Mutating a nanobody against an Actinomycetes helix-turn-helix protein

The nanobody covered a mostly helical surface of its target, a helix-turn-helix protein from Actinomycetes. On this surface, leucine, valine and alanine side chains formed a hydrophobic patch, bordered by a tyrosine and several acidic residues.

Target sequence: MKESLKHRLGRNLRALRVSRGLTQEKLAEDLDVTPRYLAGIERGERNLTLDSIDALAEALRVDSVALLTVGVDASTTTQRL

Starting nanobody: QLQLVESGGGLVQAGGSLRLSCTASGSVAIMGWFRQGPGKEREFVASIAWISGDTYYADSVKGRFTISRDNAKNTLYLQMNSLKSEDTAVYYCAAREFRSTTRGFTHWGKGTRVTVSS

Co-folded model of the target and the binder:
């Protein structure tokens, strides 16, 4: 069975967060979301709109498509401020 | 510095509709609308969290106004339906940047006037 997009997003987000040395609480603070909201994404329980995925990627400074790809390294060279 | 530019204000008949827009020049964590009517204090109207899309409304506008966002245009909207004379006010766009040390709204537009004729 193939991985759902929600679970892929959650797995990729968790991997990115861990690679940056952040707890769910600290990342939630940085993104101005609740820890519950973030944890729900990481567990694949939230069905984000495309607009929410775009906003999340922008806040994380990663490419939004990278959050949805297989075998992710979402720390790649993406847009910067 | 983050700049907010409102548009879409104007004169409308009671019972009518109007859509306000606000474009932000940079990344925002939350955006919202406030209004100030003649002789009144500025009051909260609605807000939207940029990532989650969660919305919040003042009781006086629930069911009549809809806040939304367009990430590609970095633009906030307020769809105002079933307008009443008491909705007459200057409407202000407000925002908070990501990673702001200050909670609440820290940046404000110059406002756009909405007049509802009865």

Residues were numbered sequentially along each chain, not by an antibody scheme. Every structure and every statement about binding came from prediction rather than measurement.

In the starting model, binder I51 and F98 lay on the hydrophobic patch, while binder A29, R96 and R103 gathered around D32 in a target loop. Binder S52 rested on target Y37, and binder R99 on target D30. Hydrogen bonds joined binder S27 to target E58, binder R69 to target S52, and binder N71 to the backbone of target D51.

Mutant 1. I51→M replaced a binder isoleucine that lay against target L31, V33, A55 and L56 and hydrogen-bonded through its backbone to target S52. Relative to the running best, here the starting design, the mutation made the predicted interaction weaker. The mutant could not be placed reliably on the target. Flexible methionine may have fitted the patch less well than branched isoleucine.

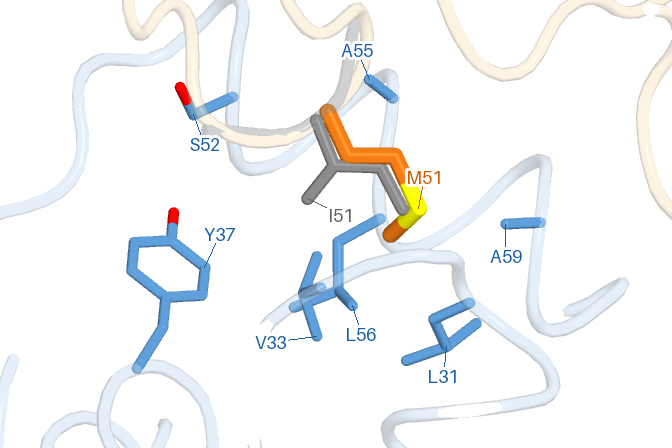
I51→M laid onto the earlier pose, with the old side chain gray, the new one orange, and target residues including L31, V33, A55 and L56 blue. Only one of the repeated predictions is pictured each time, with dashes for its possible hydrogen bonds; only those that persist from model to model count as bonds in the text.

Mutant 2. The binder was altered by I51→L, at the same position on the hydrophobic patch. Its predicted grip loosened, and no dependable pose emerged. Leucine matches isoleucine in size and differs in branching, which suggested that shape mattered here.

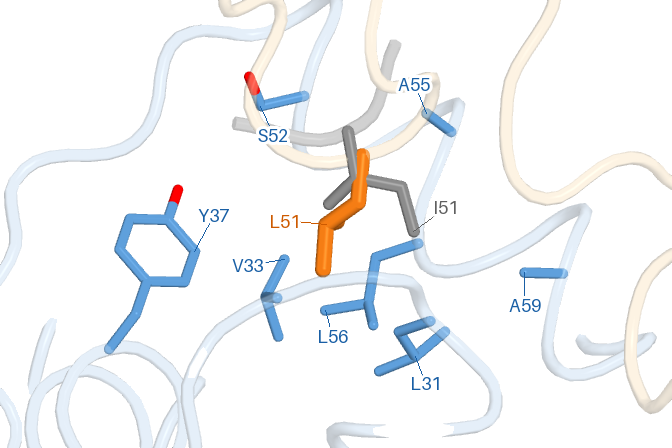
I51→L with target L31, V33, A55 and L56.

Mutant 3. F98→I was examined at a binder residue that touched target L31 and A59. Predicted binding was essentially unaffected, and F98 stayed. Isoleucine reached target A59 but not L31, so the smaller hydrophobic contact apparently served about as well.

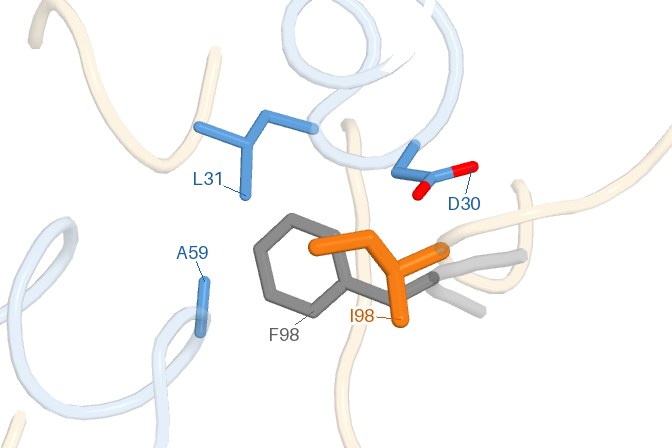
F98→I with target D30, L31 and A59.

Mutant 4. R103→L replaced a binder arginine that formed a salt bridge with target D32. Compared with the running best, the computed interaction was weaker. The binder's placement became uncertain, but the loss of a positive charge beside the aspartate was a plausible cause.

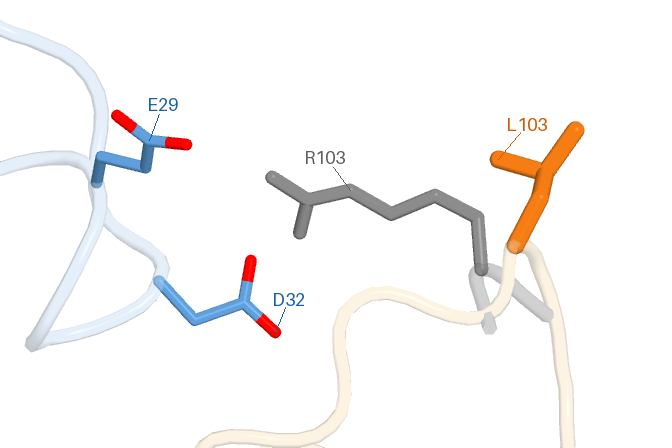
R103→L laid onto the earlier pose, beside target E29 and D32.

Mutant 5. F98→Y added a hydroxyl to the binder ring resting on target L31 and A59. The modelled grip tightened, and this mutant became the running best. Tyrosine touched the same residues, so the contacts did not explain the gain. A ring with a polar tip may have suited the edge of the patch.

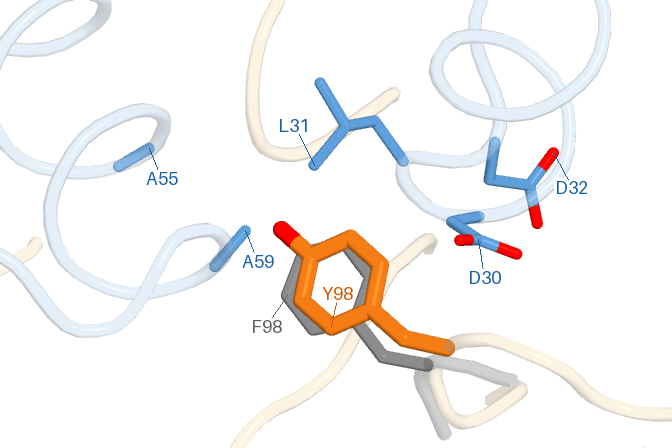
F98→Y with target D30, L31, D32, A55 and A59.

Mutant 6. I51→M was examined again, now alongside binder Y98, with the isoleucine still against target L31, V33, A55 and L56. Predicted binding was greatly diminished, and the complex had no reliable pose. The tyrosine evidently did not make methionine acceptable here.

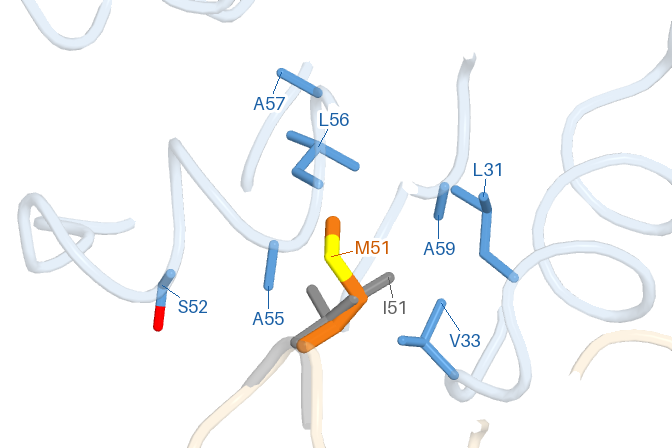
I51→M laid onto the earlier pose, among target L31, V33, A55 and L56.

Mutant 7. R96→H changed another binder arginine paired with target D32. Relative to the running best, it made the predicted interaction far weaker. No trustworthy pose was obtained. Histidine is shorter and mostly uncharged at neutral pH, so it probably could not maintain the salt bridge.

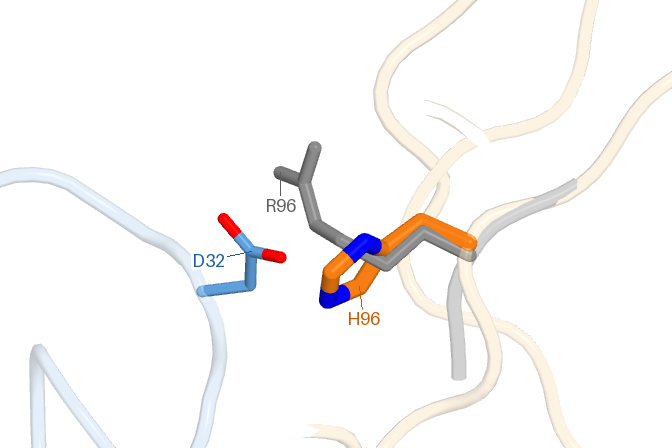
R96→H laid onto the earlier pose, beside target D32.

Mutant 8. The binder was altered by S52→D, where serine touched target Y37. Its computed grip loosened sharply. Aspartate still touched the tyrosine, so the cost may have come from partly burying a negative charge against an already acidic surface.

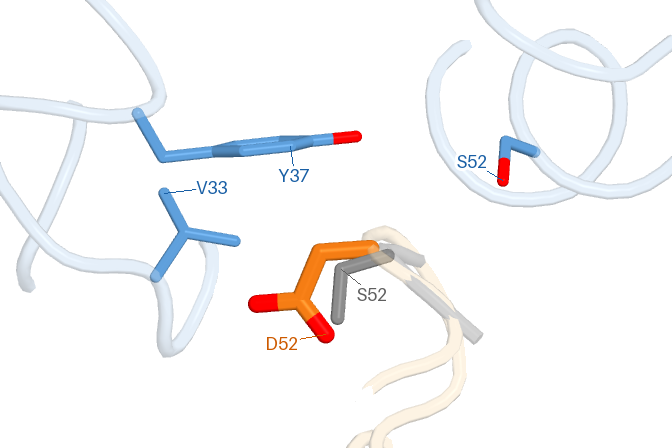
Binder S52→D with target V33, Y37 and S52.

Mutant 9. I30→R was examined at a binder position with no consistent target contact. Predicted binding was enhanced, and the mutation was carried forward with Y98. The arginine formed a salt bridge with target D32, the likely source of the gain. Elsewhere, binder R99 gained a hydrogen bond to the backbone of target A59 but also approached the positive charge of target R20.

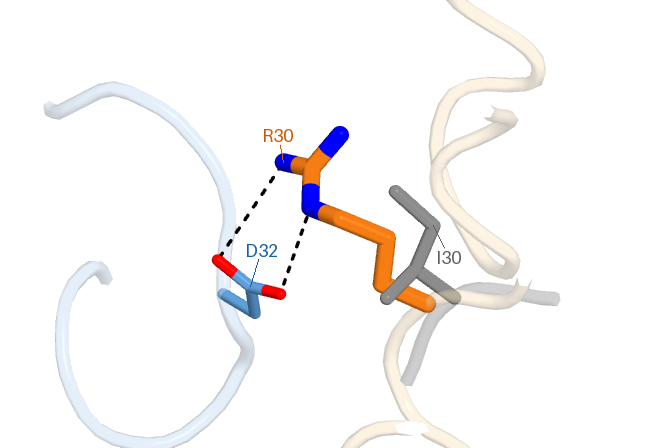
I30→R with target D32.

Mutant 10. S52→I replaced the binder serine next to target Y37. Against the running best, the modelled interaction was far weaker. The mutant could not be positioned with confidence, perhaps because a bulky, wholly nonpolar side chain did not suit this spot.

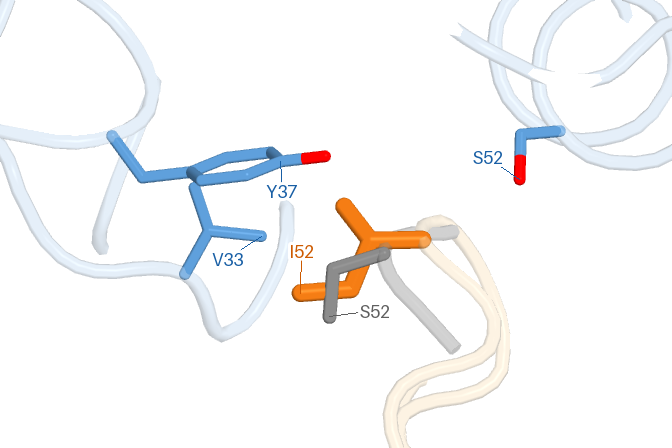
Binder S52→I with target V33, Y37 and S52.

Mutant 11. Y98→H altered the binder ring lying on target L31 and A59. The predicted grip became much looser. Histidine kept those contacts and added a hydrogen bond to the backbone of target D30, while binder S27 lost its bond to target E58. The smaller, more polar ring probably covered the hydrophobic surface less effectively.

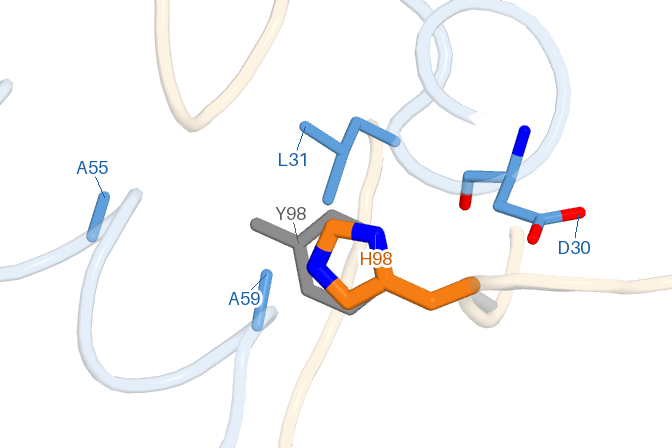
Y98→H with target D30, L31, A55 and A59.

Mutant 12. A29→K was examined where the binder's alanine sat against target D32. Computed binding was greatly diminished. Lysine still touched D32 and hydrogen-bonded to the backbone of target D30. Binder R103 also gained a salt bridge with target E29, and binder R99 moved clear of target R20. However, binder N71 lost its bond to the backbone of target D51, and binder Y98 left target L31, suggesting that the long side chain had shifted the interface.

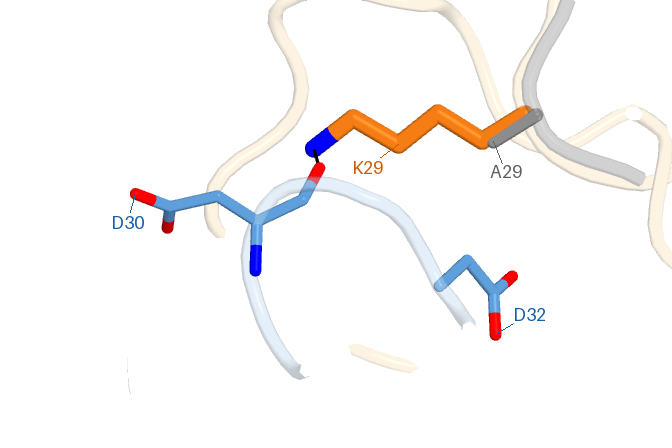
A29→K with target D30 and D32.

Mutant 13. A49→H enlarged a binder residue that had no lasting contact with the target. Relative to the running best, it made the predicted interaction stronger, and it was kept with R30 and Y98. Histidine hydrogen-bonded to the backbone of target D32, plausibly securing that loop. Binder R99 lost both its bond to the backbone of target A59 and its potentially repulsive approach to target R20.

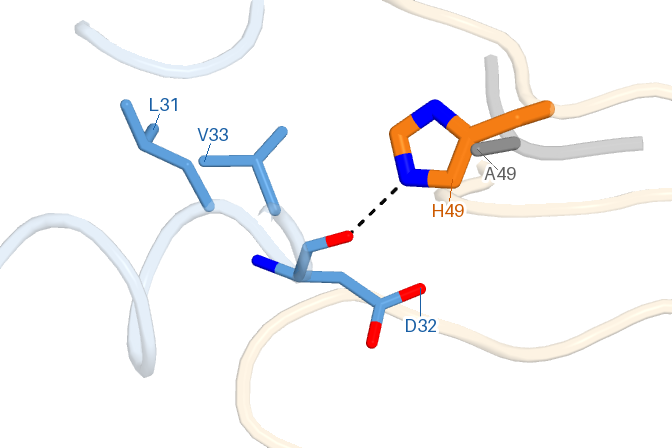
A49→H with target L31, D32 and V33.

Mutant 14. The binder was altered by A29→V, at the alanine touching target D32. Its modelled grip loosened greatly. Valine touched target L31 and D32, binder H49 bonded to the backbone of target L31, and binder R96 and Y98 settled against target D32 and D30, respectively. Meanwhile, binder S27 lost target E58 and binder I51 lost target V33. Extra bulk near the loop may have disturbed the fit farther away.

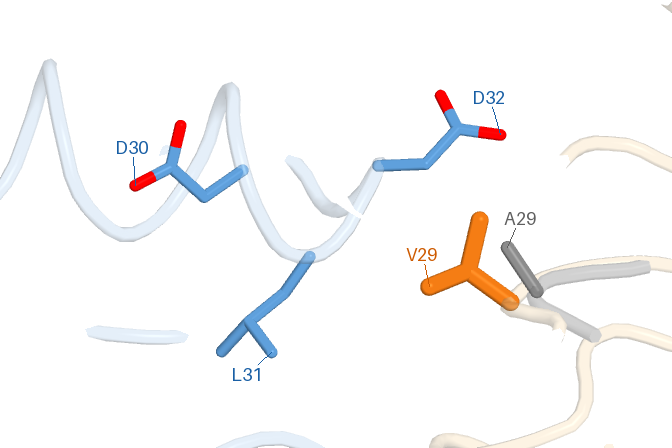
A29→V with target D30, L31 and D32.

Mutant 15. A29→N tested a polar side chain in place of the same binder alanine beside target D32. Predicted binding was greatly diminished. Asparagine kept that contact and binder Y98 gained a hydrogen bond to the backbone of target A59, but binder I51 left target V33. Charged, nonpolar and polar replacements had all fared poorly, which pointed to size as the problem.

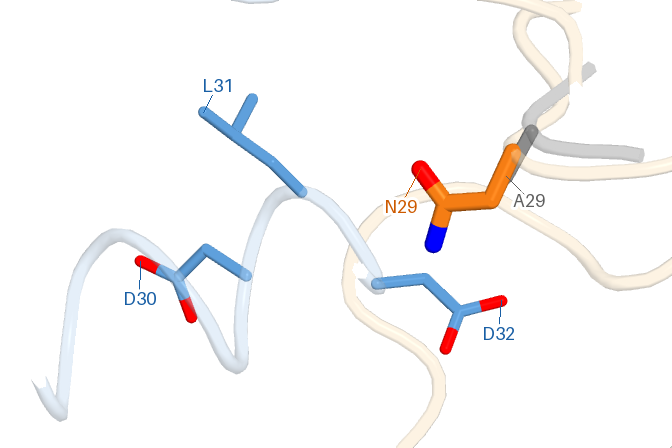
A29→N with target D30, L31 and D32.

Mutant 16. Y98→I removed the binder ring that covered target L31 and A59. Compared with the running best, the computed interaction was weaker. Isoleucine touched both residues and binder R99 gained a backbone hydrogen bond with target D30, but binder I51 lost target V33. The result fitted the earlier ones, in which isoleucine only matched phenylalanine and tyrosine surpassed it.

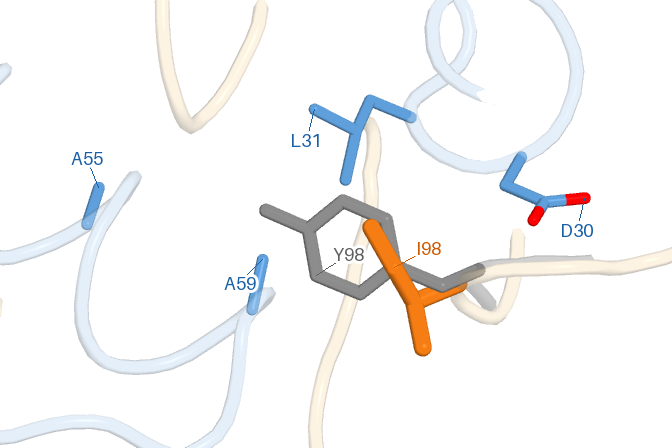
Y98→I with target D30, L31, A55 and A59.

Mutant 17. I51→A shortened the binder side chain seated among target L31, V33, A55 and L56. The predicted grip loosened sharply, and the pose became uncertain. A methyl group probably left much of the hydrophobic patch uncovered.

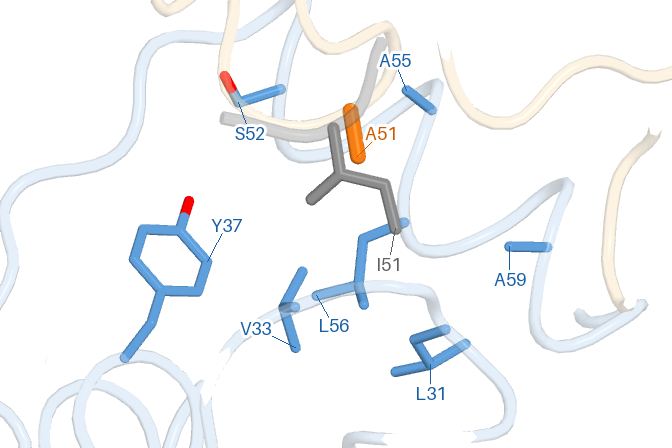
I51→A laid onto the earlier pose, among target L31, V33, A55 and L56.

Mutant 18. S52→T was examined at the binder serine resting on target Y37. Predicted binding was enhanced, and the mutant became the running best. Threonine stayed on Y37, while new hydrogen bonds to the target backbone ran from binder R30 to D32 and from binder R99 to D30 and A59. Binder A29 lost contact with target D32, as did binder I51 with target V33. Adding a methyl while keeping the hydroxyl may have seated the binder more favorably.

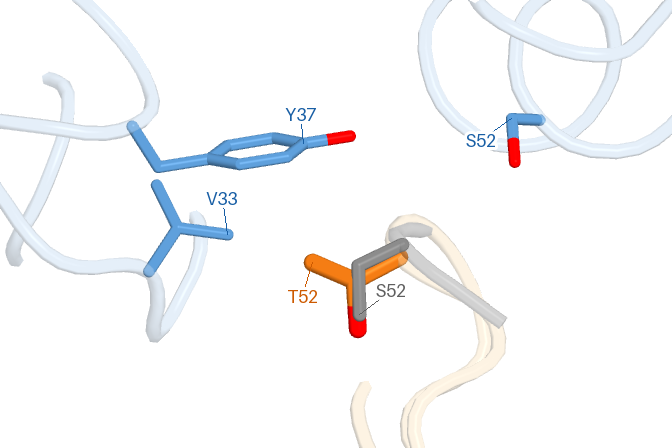
Binder S52→T with target V33, Y37 and S52.

Mutant 19. T52→L replaced that binder threonine against target Y37. Relative to the running best, it made the modelled interaction far weaker. Leucine touched target V33 as well as Y37, but binder I51 lost its contact with Y37, and binder R30 lost its bond to the backbone of target D32. The larger side chain probably crowded its neighbor.

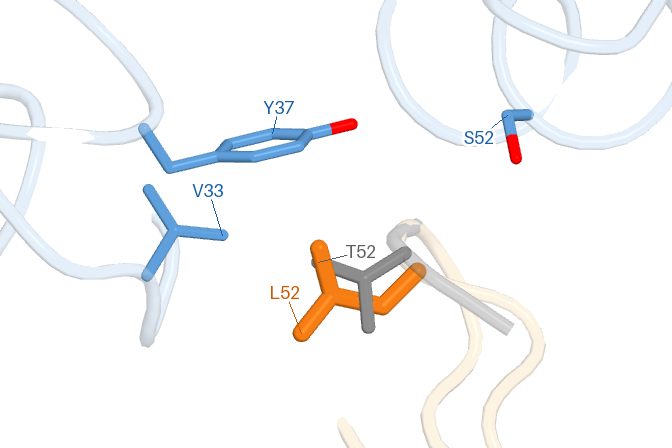
Binder T52→L with target V33, Y37 and S52.

The best design overall was mutant 18, which carried I30→R, A49→H, S52→T and F98→Y. It was predicted to bind far better than the starting nanobody, and its interface was modelled with confidence.

Final nanobody: QLQLVESGGGLVQAGGSLRLSCTASGSVARMGWFRQGPGKEREFVASIHWITGDTYYADSVKGRFTISRDNAKNTLYLQMNSLKSEDTAVYYCAAREYRSTTRGFTHWGKGTRVTVSS

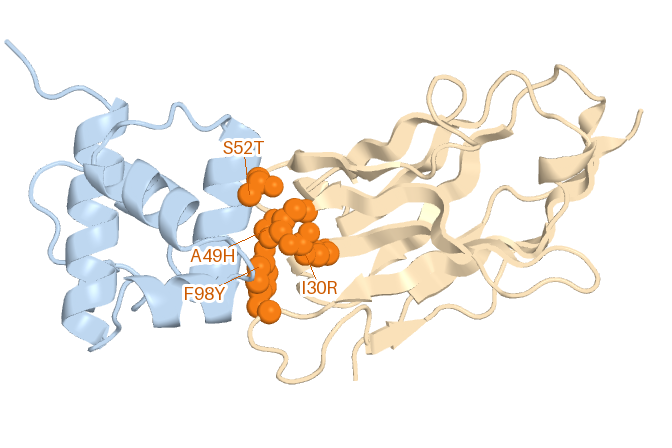
The whole final complex, with the target pale blue, the binder pale orange, and the side chains that differ from the start as orange spheres.

On the hydrophobic patch, the predictions favored isoleucine at binder position 51, where it finally touched target L31, Y37, A55 and L56. Methionine, leucine and alanine all fell short, so hydrophobicity alone seemed insufficient. At binder position 98, over target L31 and A59, they favored tyrosine above phenylalanine or isoleucine, and strongly disfavored histidine.

Around target D32, the predictions favored positive charge and hydrogen bonds to the backbone. Binder R30 and R96 supplied salt bridges, and binder H49 reached the backbone of target L31 and D32. Binder R103 was preferred to leucine early on, although it had no steady contact in the final model. Binder S27, N71 and R99 added hydrogen bonds but were never mutated, so their contributions remained untested.

Small side chains were favored at binder positions 29 and 52: alanine at the first, and a hydroxyl-bearing residue, preferably threonine, at the second. The changes to avoid were added bulk at 29 and an acidic or large nonpolar side chain at 52. These weakened predicted binding even when they made new contacts, often with losses elsewhere in the interface.